A surface made largely of loops poses a particular chemical problem. Glycine, alanine and proline offer little side chain to grip, so a binder must work with shallow nonpolar patches, exposed backbone and the occasional aromatic or charged group. The target here, a MaoC-like domain-containing protein from Alphaproteobacteria, presented such a surface to a 71-residue minibinder. All structures and binding effects described below were computed, and none was measured.

Target sequence: MADQRKSAIATAQTGDLLGVSEWVTITQQMIDSFSRATLDDDPMHTDPVWAAEKGPFGKTVSYGFLTMSLLTHLMHDAMQEGPACEPEQTGYFLNFGFDRLRLVAPVPVDSRVRGEFRLATRSRDEAGRIRLGVDVVIEIEGAGRPALSALWVVVWVPPEQA

Starting binder sequence: SDEEYDEMADYLFEMHRKILKAIDEGDYERARELLDEVLERYDNSPFAGEGNPDLIELMVNHLKKLVEKNQ

In the starting model, the binder's Phe13, Leu55, Leu58 and Met59 gathered around the target's Phe57, while its His16 and His62 hydrogen-bonded to nearby target backbone. Pro53 and Asp54, in a binder loop, lay against the target's Gly142 and Ala143, and Asp2 and Tyr5 of the binder met the target's Arg145. Each mutant was compared with its parent, the best design up to that point.

Engineered into the parent, Met59Leu was predicted to loosen binding. Met59, in the binder's third helix, had rested on the target's Phe57, but the mutant could not be placed on the target with confidence. A flexible, unbranched side chain may fit beside this ring better than a branched one, although no reliable model was available to show it.

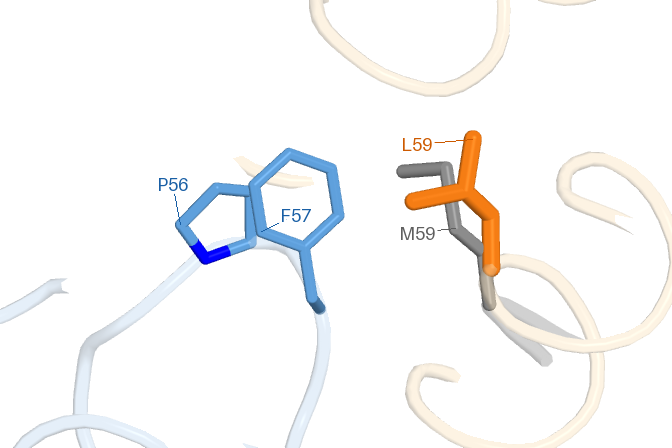
Met59Leu beside the target's Pro56 and Phe57, with the old side chain in gray, the new one in orange and target residues in blue. The close-ups each come from a single predicted structure, whose polar contacts are dashed; the text counts only contacts that most of the models share.

For Asp54Gln + Leu55Val, the computed verdict was inconsequential. Gln54 shifted from the target's Ala143 to Gly144. Val55 retained leucine's contacts with the target's Phe57 and Pro106 and added Pro108, while the binder's Leu58 reached the target's Lys59. The nonpolar patch apparently accommodated a smaller side chain, but the parent was kept.

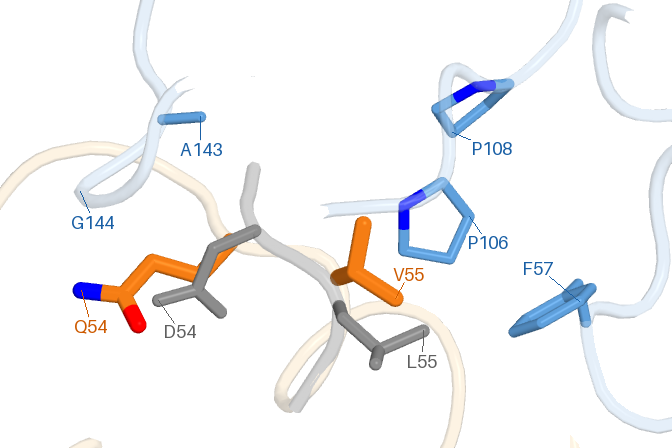
Leu55Val and Asp54Gln with the target's Phe57, Pro106, Pro108, Ala143 and Gly144.

Tyr5Glu was neutral for predicted binding. The tyrosine, in the first helix, had lain against the target's Arg145, and glutamate did the same. Opposite charges might have been expected to pair, yet no salt bridge appeared between them, and the substitution was not adopted.

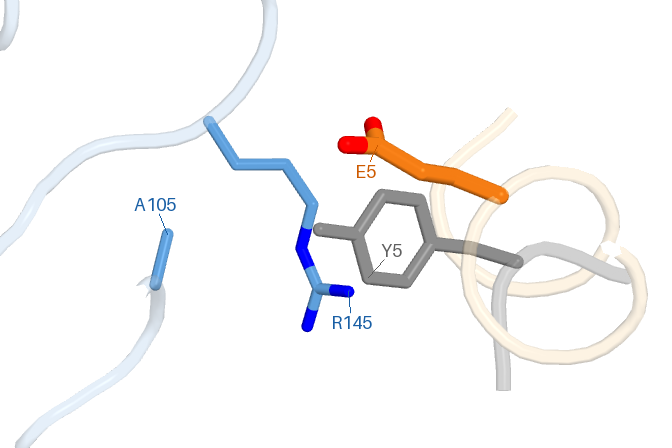
Tyr5Glu near the target's Ala105 and Arg145.

With Tyr5Asp + Pro53Asn + Leu55Met + Met59Tyr, the result was a far looser predicted binder than the parent. The original residues had touched the target's Arg145, Gly142, Pro106 and Phe57, and the mutant had no trustworthy bound structure. Losing Met59 was a plausible contributor, given the earlier result, but the substitutions could not be judged separately.

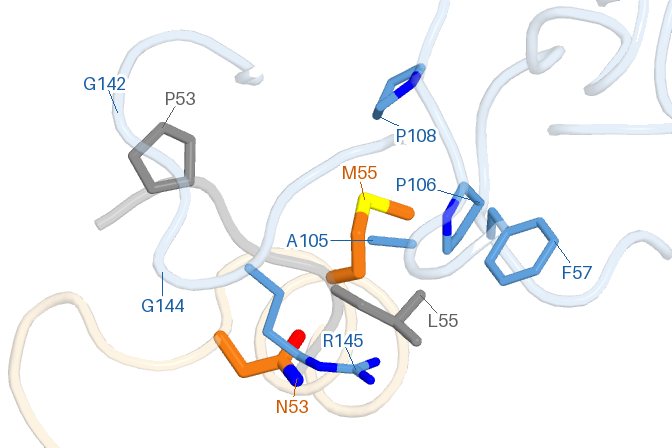
Leu55Met and Pro53Asn among the target's Phe57, Pro106, Pro108, Gly142 and Arg145.

Pro53Glu left predicted binding essentially as it was. Proline had sat against the target's Gly142, whereas glutamate only grazed it. That small contact seemed to contribute little, and the starting design remained the parent.

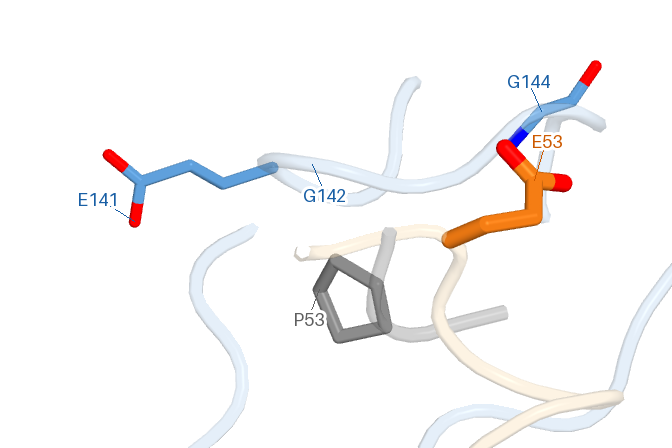
Pro53Glu beside the target's Glu141, Gly142 and Gly144.

Introduced together, Tyr5Leu + Phe13Val + Pro53Glu + Met59Leu greatly weakened predicted binding. Again no dependable placement emerged. Pro53Glu had been tolerated alone and Met59Leu had not. Shrinking Phe13, which had covered the target's Pro56 and Phe57, may have compounded the loss, as may replacing the tyrosine beside its Arg145.

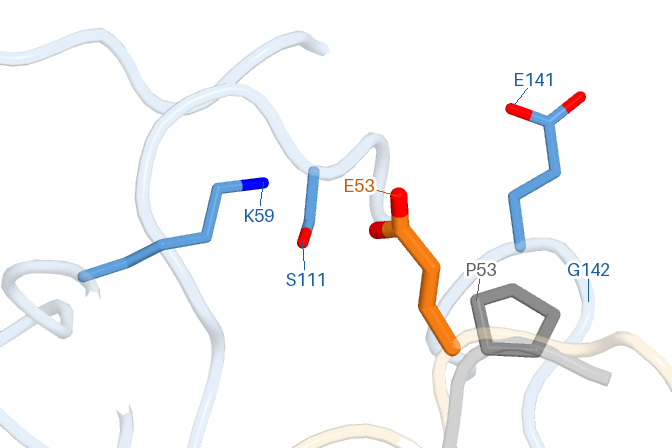
Pro53Glu near the target's Glu141 and Gly142, with the mutant superimposed on the earlier design's pose.

The computed verdict on Pro53Asn + Leu55Ile was beneficial. Asn53 still lay against the target's Gly142, and Ile55 still met its Phe57 and Pro106, so the contacts did not explain the gain. In general, asparagine adds hydrogen-bonding groups that proline lacks, and isoleucine brings nonpolar bulk closer to the backbone. This mutant became the parent.

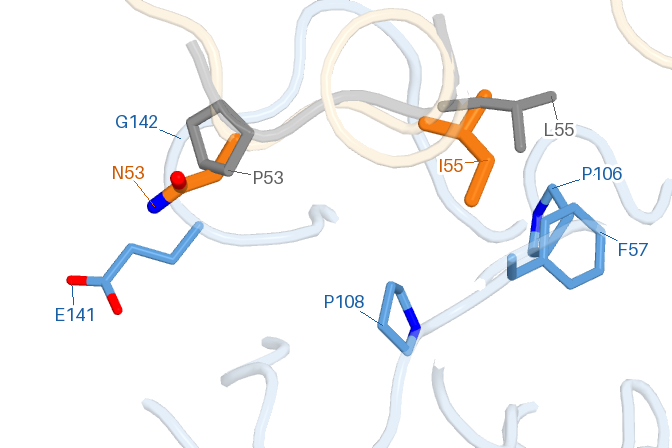
Pro53Asn and Leu55Ile with the target's Phe57, Pro106, Pro108, Glu141 and Gly142.

Ser1Gly + Ala9Tyr + Phe13Leu + Glu50Gln was favorable for predicted binding. Ala9 had made no lasting contact, but tyrosine reached from the first helix to the target's Phe57 and Pro106. One turn along, Leu13 kept the contact with the target's Pro56 and gave up Phe57, so the aromatic ring serving this patch had in effect moved. Gly1 stayed free, Gln50 brushed the target's Gly142, and the binder's Asp6 gained a salt bridge to the target's Arg102. The new ring was an attractive explanation, though not an isolated one, and all four substitutions were carried forward.

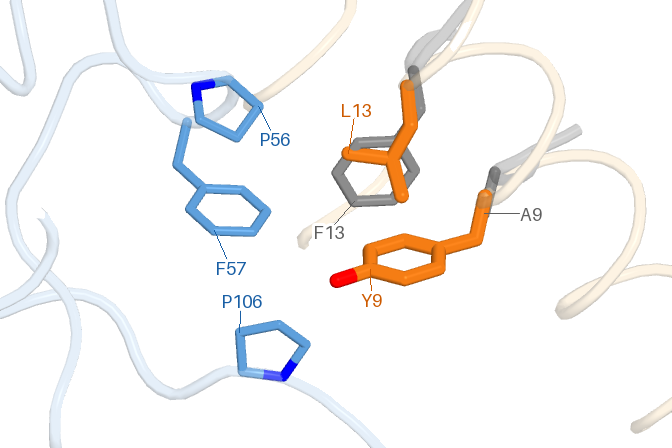
Phe13Leu and Ala9Tyr against the target's Pro56, Phe57 and Pro106.

Asp6Gly + Ile55Leu gave a looser predicted binder than the parent. Glycine removed the salt bridge to the target's Arg102, while Leu55 touched the same target residues as isoleucine. The binder's Asp2 left the target's Arg145, although Gly1 and Asp54 gained hydrogen bonds to the target's Arg145 and Gly144, respectively. The lost charge pair, glycine's low helix propensity or the altered shape at position 55 could each have been responsible.

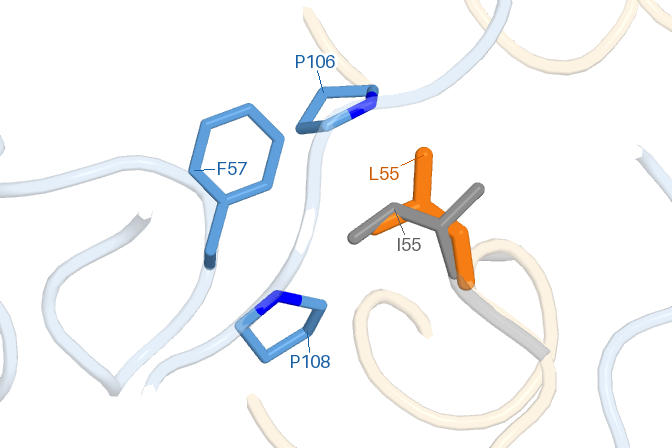
Ile55Leu beside the target's Phe57, Pro106 and Pro108.

The effect of Tyr9His + Leu58Thr + Met59Ile + His62Ala was to reduce predicted binding sharply. His9 scarcely reached the target's Phe57 and Pro106, Thr58 lost its Pro108, and Ala62 gave up histidine's packing and hydrogen bond around its Gly55. Ile59 did stay on the target's Phe57 and added Pro56. Elsewhere, the binder's His16 and Asn53 lost hydrogen bonds to the backbone of the target's Gly55 and Glu141, respectively. Shortening several side chains at once probably left the central patch poorly covered.

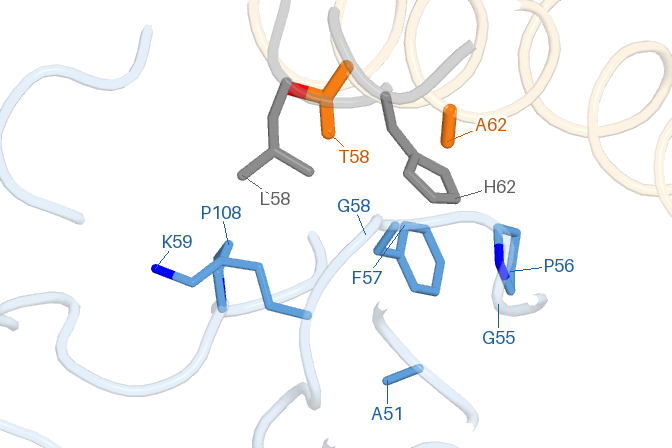
His62Ala and Leu58Thr around the target's Gly55, Pro56, Phe57, Gly58 and Pro108.

Engineered into the parent, Asn52Pro tightened predicted binding. Asn52 had had no persistent partner, whereas proline settled against the target's Gly142. The binder's Asn53 traded its packing on that glycine for a backbone-to-backbone hydrogen bond, Asp54 formed one too, and Gln50 met the target's Gly144. Proline restricts backbone rotation, and it probably held the loop in a shape suited to pairing with the target's exposed backbone. The mutant became the parent despite losing the contact of Asp2 with the target's Arg145 and the salt bridge of Asp24 to its Lys54.

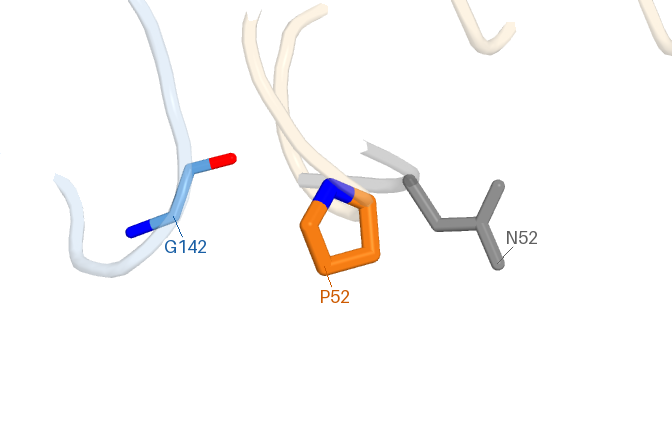
Asn52Pro next to the target's Gly142.

For Tyr9His + Ile55Leu, the computed verdict was strongly detrimental. The smaller, more polar histidine lost the target's Pro106 and only skimmed its Phe57, while Leu55 kept both contacts. The binder loop also slackened, with Gln50 leaving the target's Gly144 and both Pro52 and Asn53 losing their holds on its Gly142. Packing at the central patch may therefore have helped to position the loop.

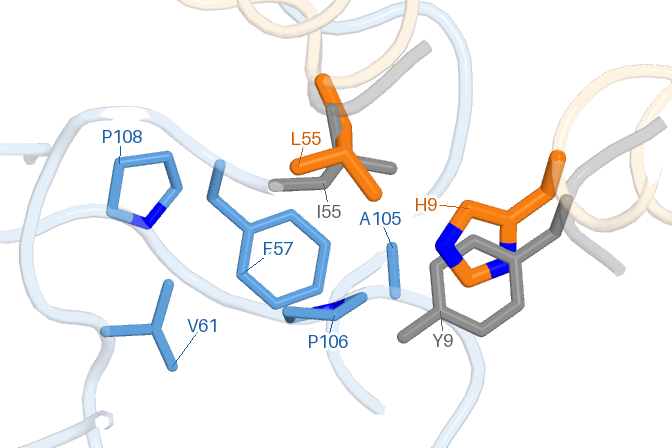
Ile55Leu and Tyr9His with the target's Phe57, Val61, Pro106 and Pro108.

Tyr5Phe + Leu13Trp + Asp24Glu + Pro52Leu was unfavorable for predicted binding. Trp13 extended from the target's Pro56 to its Met44 and Phe57, and the longer Glu24 restored a salt bridge to its Lys54. However, Phe5 lacked the hydrogen bond that tyrosine now made to the backbone of the target's Val104. Leu52 drifted off the target's Gly142, and the loop's backbone pairing with that residue disappeared. The added contacts apparently could not compensate for these losses.

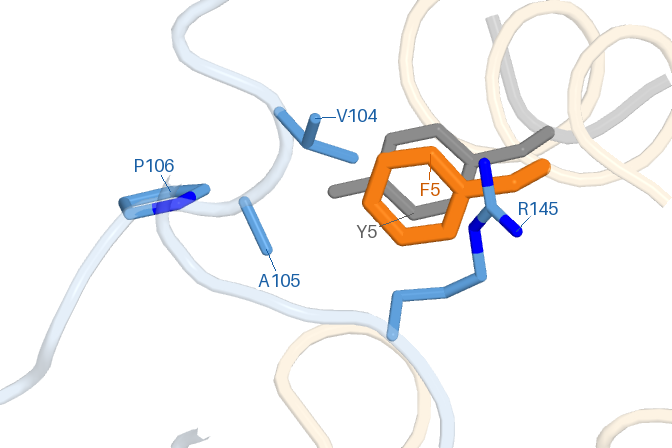
Tyr5Phe near the target's Val104, Ala105, Pro106 and Arg145.

Tyr9Met + Asp24Tyr + Asn53Ser + Ile55Leu produced a much looser predicted binder than the parent. Met9 abandoned the target's Phe57 and Pro106, though Leu55 stayed on both, and Tyr24 found no steady partner. Ser53 touched the target's Gly142 without asparagine's hydrogen bonds to Glu141 and Gly142, and neighboring loop contacts fell away. Nonpolar character alone seemed insufficient at position 9, although the other substitutions clouded that inference.

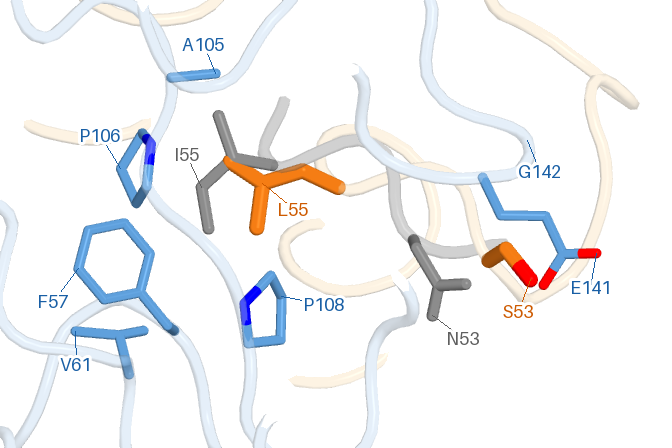
Asn53Ser and Ile55Leu with the target's Phe57, Pro106, Glu141 and Gly142.

On its own, Tyr5Phe reduced predicted binding. The ring still lay against the target's Val104, Ala105 and Arg145, but without a hydroxyl it could not hydrogen-bond to the Val104 backbone. The binder's Pro52 and Asp54 also lost their holds on the target's Gly142. The hydroxyl may have steadied this particular arrangement, since glutamate had been tolerated here in the starting design.

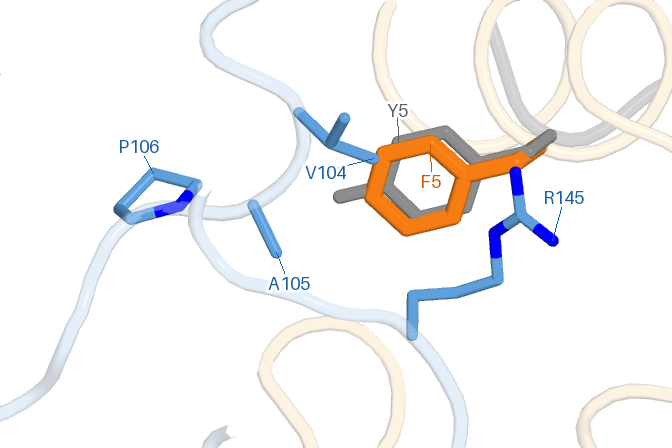
Tyr5Phe against the target's Val104, Ala105, Pro106 and Arg145.

Built into the parent, Tyr5Trp + Asp54Gln preserved predicted binding. Tryptophan also lost the bond to the target's Val104, but spread over its Ala105, Gly144 and Arg145. Gln54 kept the backbone pairing with the target's Gly142 while giving up Ala143 and Gly144. The binder's Asp6 switched its salt bridge from the target's Arg102 to Arg145, and Asn53 lost its bond to the target's Glu141. Gains and losses seemed to balance, and the parent was retained.

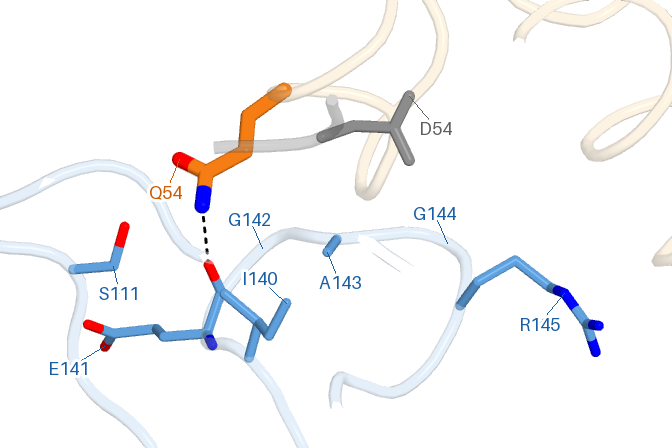
Asp54Gln beside the target's loop from Glu141 to Arg145.

The computed verdict on Ala48Lys + His62Met was beneficial. Position 48 made no steady contact before or after. Met62 surrendered histidine's hydrogen bond to the target's Gly55 and its contact with Ala52, but lay along Glu53 and Lys54 as well as Pro56, Phe57 and Gly58. The binder's Lys65 gained a hydrogen bond to the backbone of the target's Ala52, while Leu20 left the target's Lys54. A pliable methionine probably followed this shallow surface well, though an indirect effect of Lys48 could not be excluded. Both substitutions were carried forward.

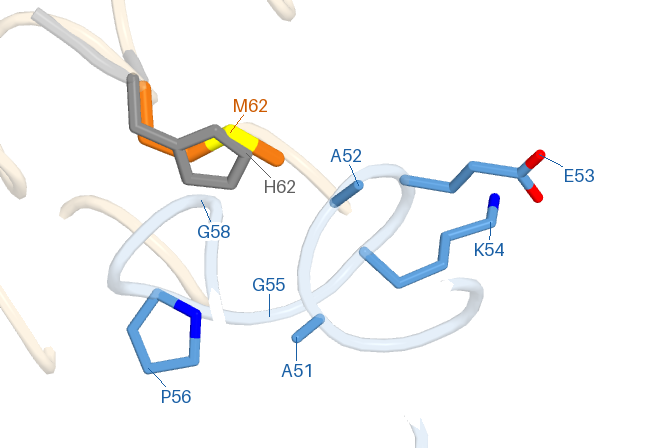
His62Met along the target's Ala52, Glu53, Lys54, Gly55, Pro56 and Gly58.

Gln50Lys was neutral for predicted binding. Both side chains rested on the target's Gly144, suggesting that this loop position supplied a modest contact with little regard for charge. Glutamine was kept.

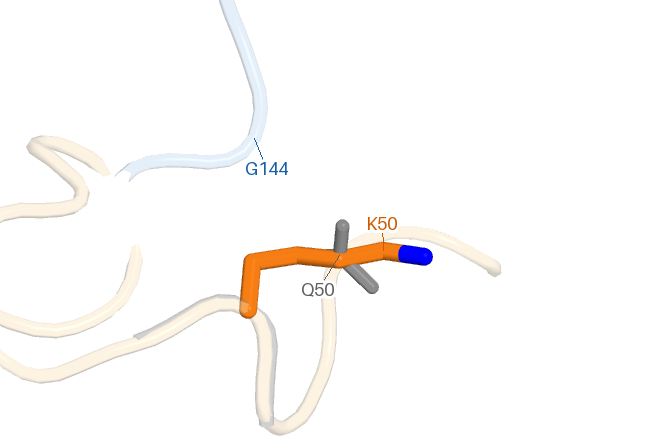
Gln50Lys next to the target's Gly144.

With Gly1Thr + His16Thr, the result was a far looser predicted binder than the parent. Gly1 had only brushed the target's Arg145, and threonine made no lasting contact. His16, by contrast, had hydrogen-bonded to the backbone of the target's Lys54 and Gly55 and lain against Gly55 and Pro56. Thr16 kept only the Pro56 contact. Its hydroxyl was presumably too close to the helix to reach the target's backbone, making this the likelier cause of the loss.

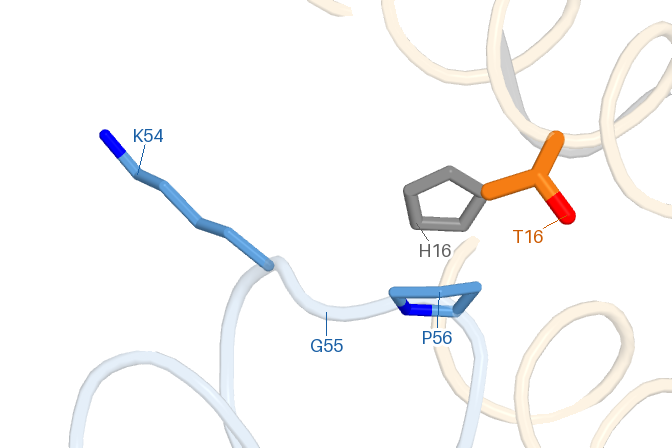
His16Thr beside the target's Lys54, Gly55 and Pro56.

The best design overall was thus the mutant that acquired Ala48Lys + His62Met. It carried Ser1Gly + Ala9Tyr + Phe13Leu + Ala48Lys + Glu50Gln + Asn52Pro + Pro53Asn + Leu55Ile + His62Met, had a confidently modelled interface, and was predicted to bind far better than the starting design.

Final binder sequence: GDEEYDEMYDYLLEMHRKILKAIDEGDYERARELLDEVLERYDNSPFKGQGPNDIIELMVNMLKKLVEKNQ

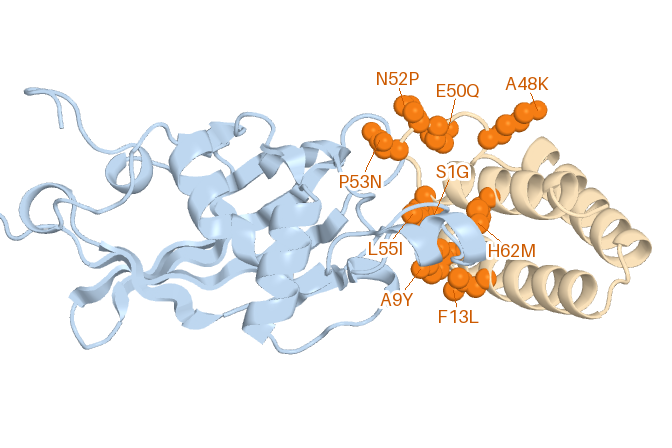
The final complex, with the target in pale blue, the binder in pale orange and the side chains that differ from the start as orange spheres.

Taken together, the predictions favored close nonpolar coverage of the target's Pro56, Phe57, Pro106 and Pro108. The binder supplied this with tyrosine at position 9, leucine at 13 and 58, isoleucine at 55, and methionine at 59 and 62, although among these only Met59 was tested alone. Around that patch, the predictions favored hydrogen bonds to exposed target backbone. Histidine at binder position 16 reached the target's Lys54 and Gly55, while proline at 52 appeared to prepare Asn53 and Asp54 for pairing with the target's loop from Glu141 to Gly144. Beside the target's Val104 and Arg145, tyrosine was preferred to phenylalanine at binder position 5, though other residues were tolerated in some settings.

The predictions argued against replacing Met59, shortening His16, removing Pro52, exchanging Tyr9 for histidine or methionine, or returning position 55 to leucine, with most of this evidence coming from combined substitutions. Added charge at binder positions 5, 50 and 53 brought no computed gain. Side chains that fitted the nonpolar patch, and polar groups placed to meet the backbone around it, were what the models favored for this target.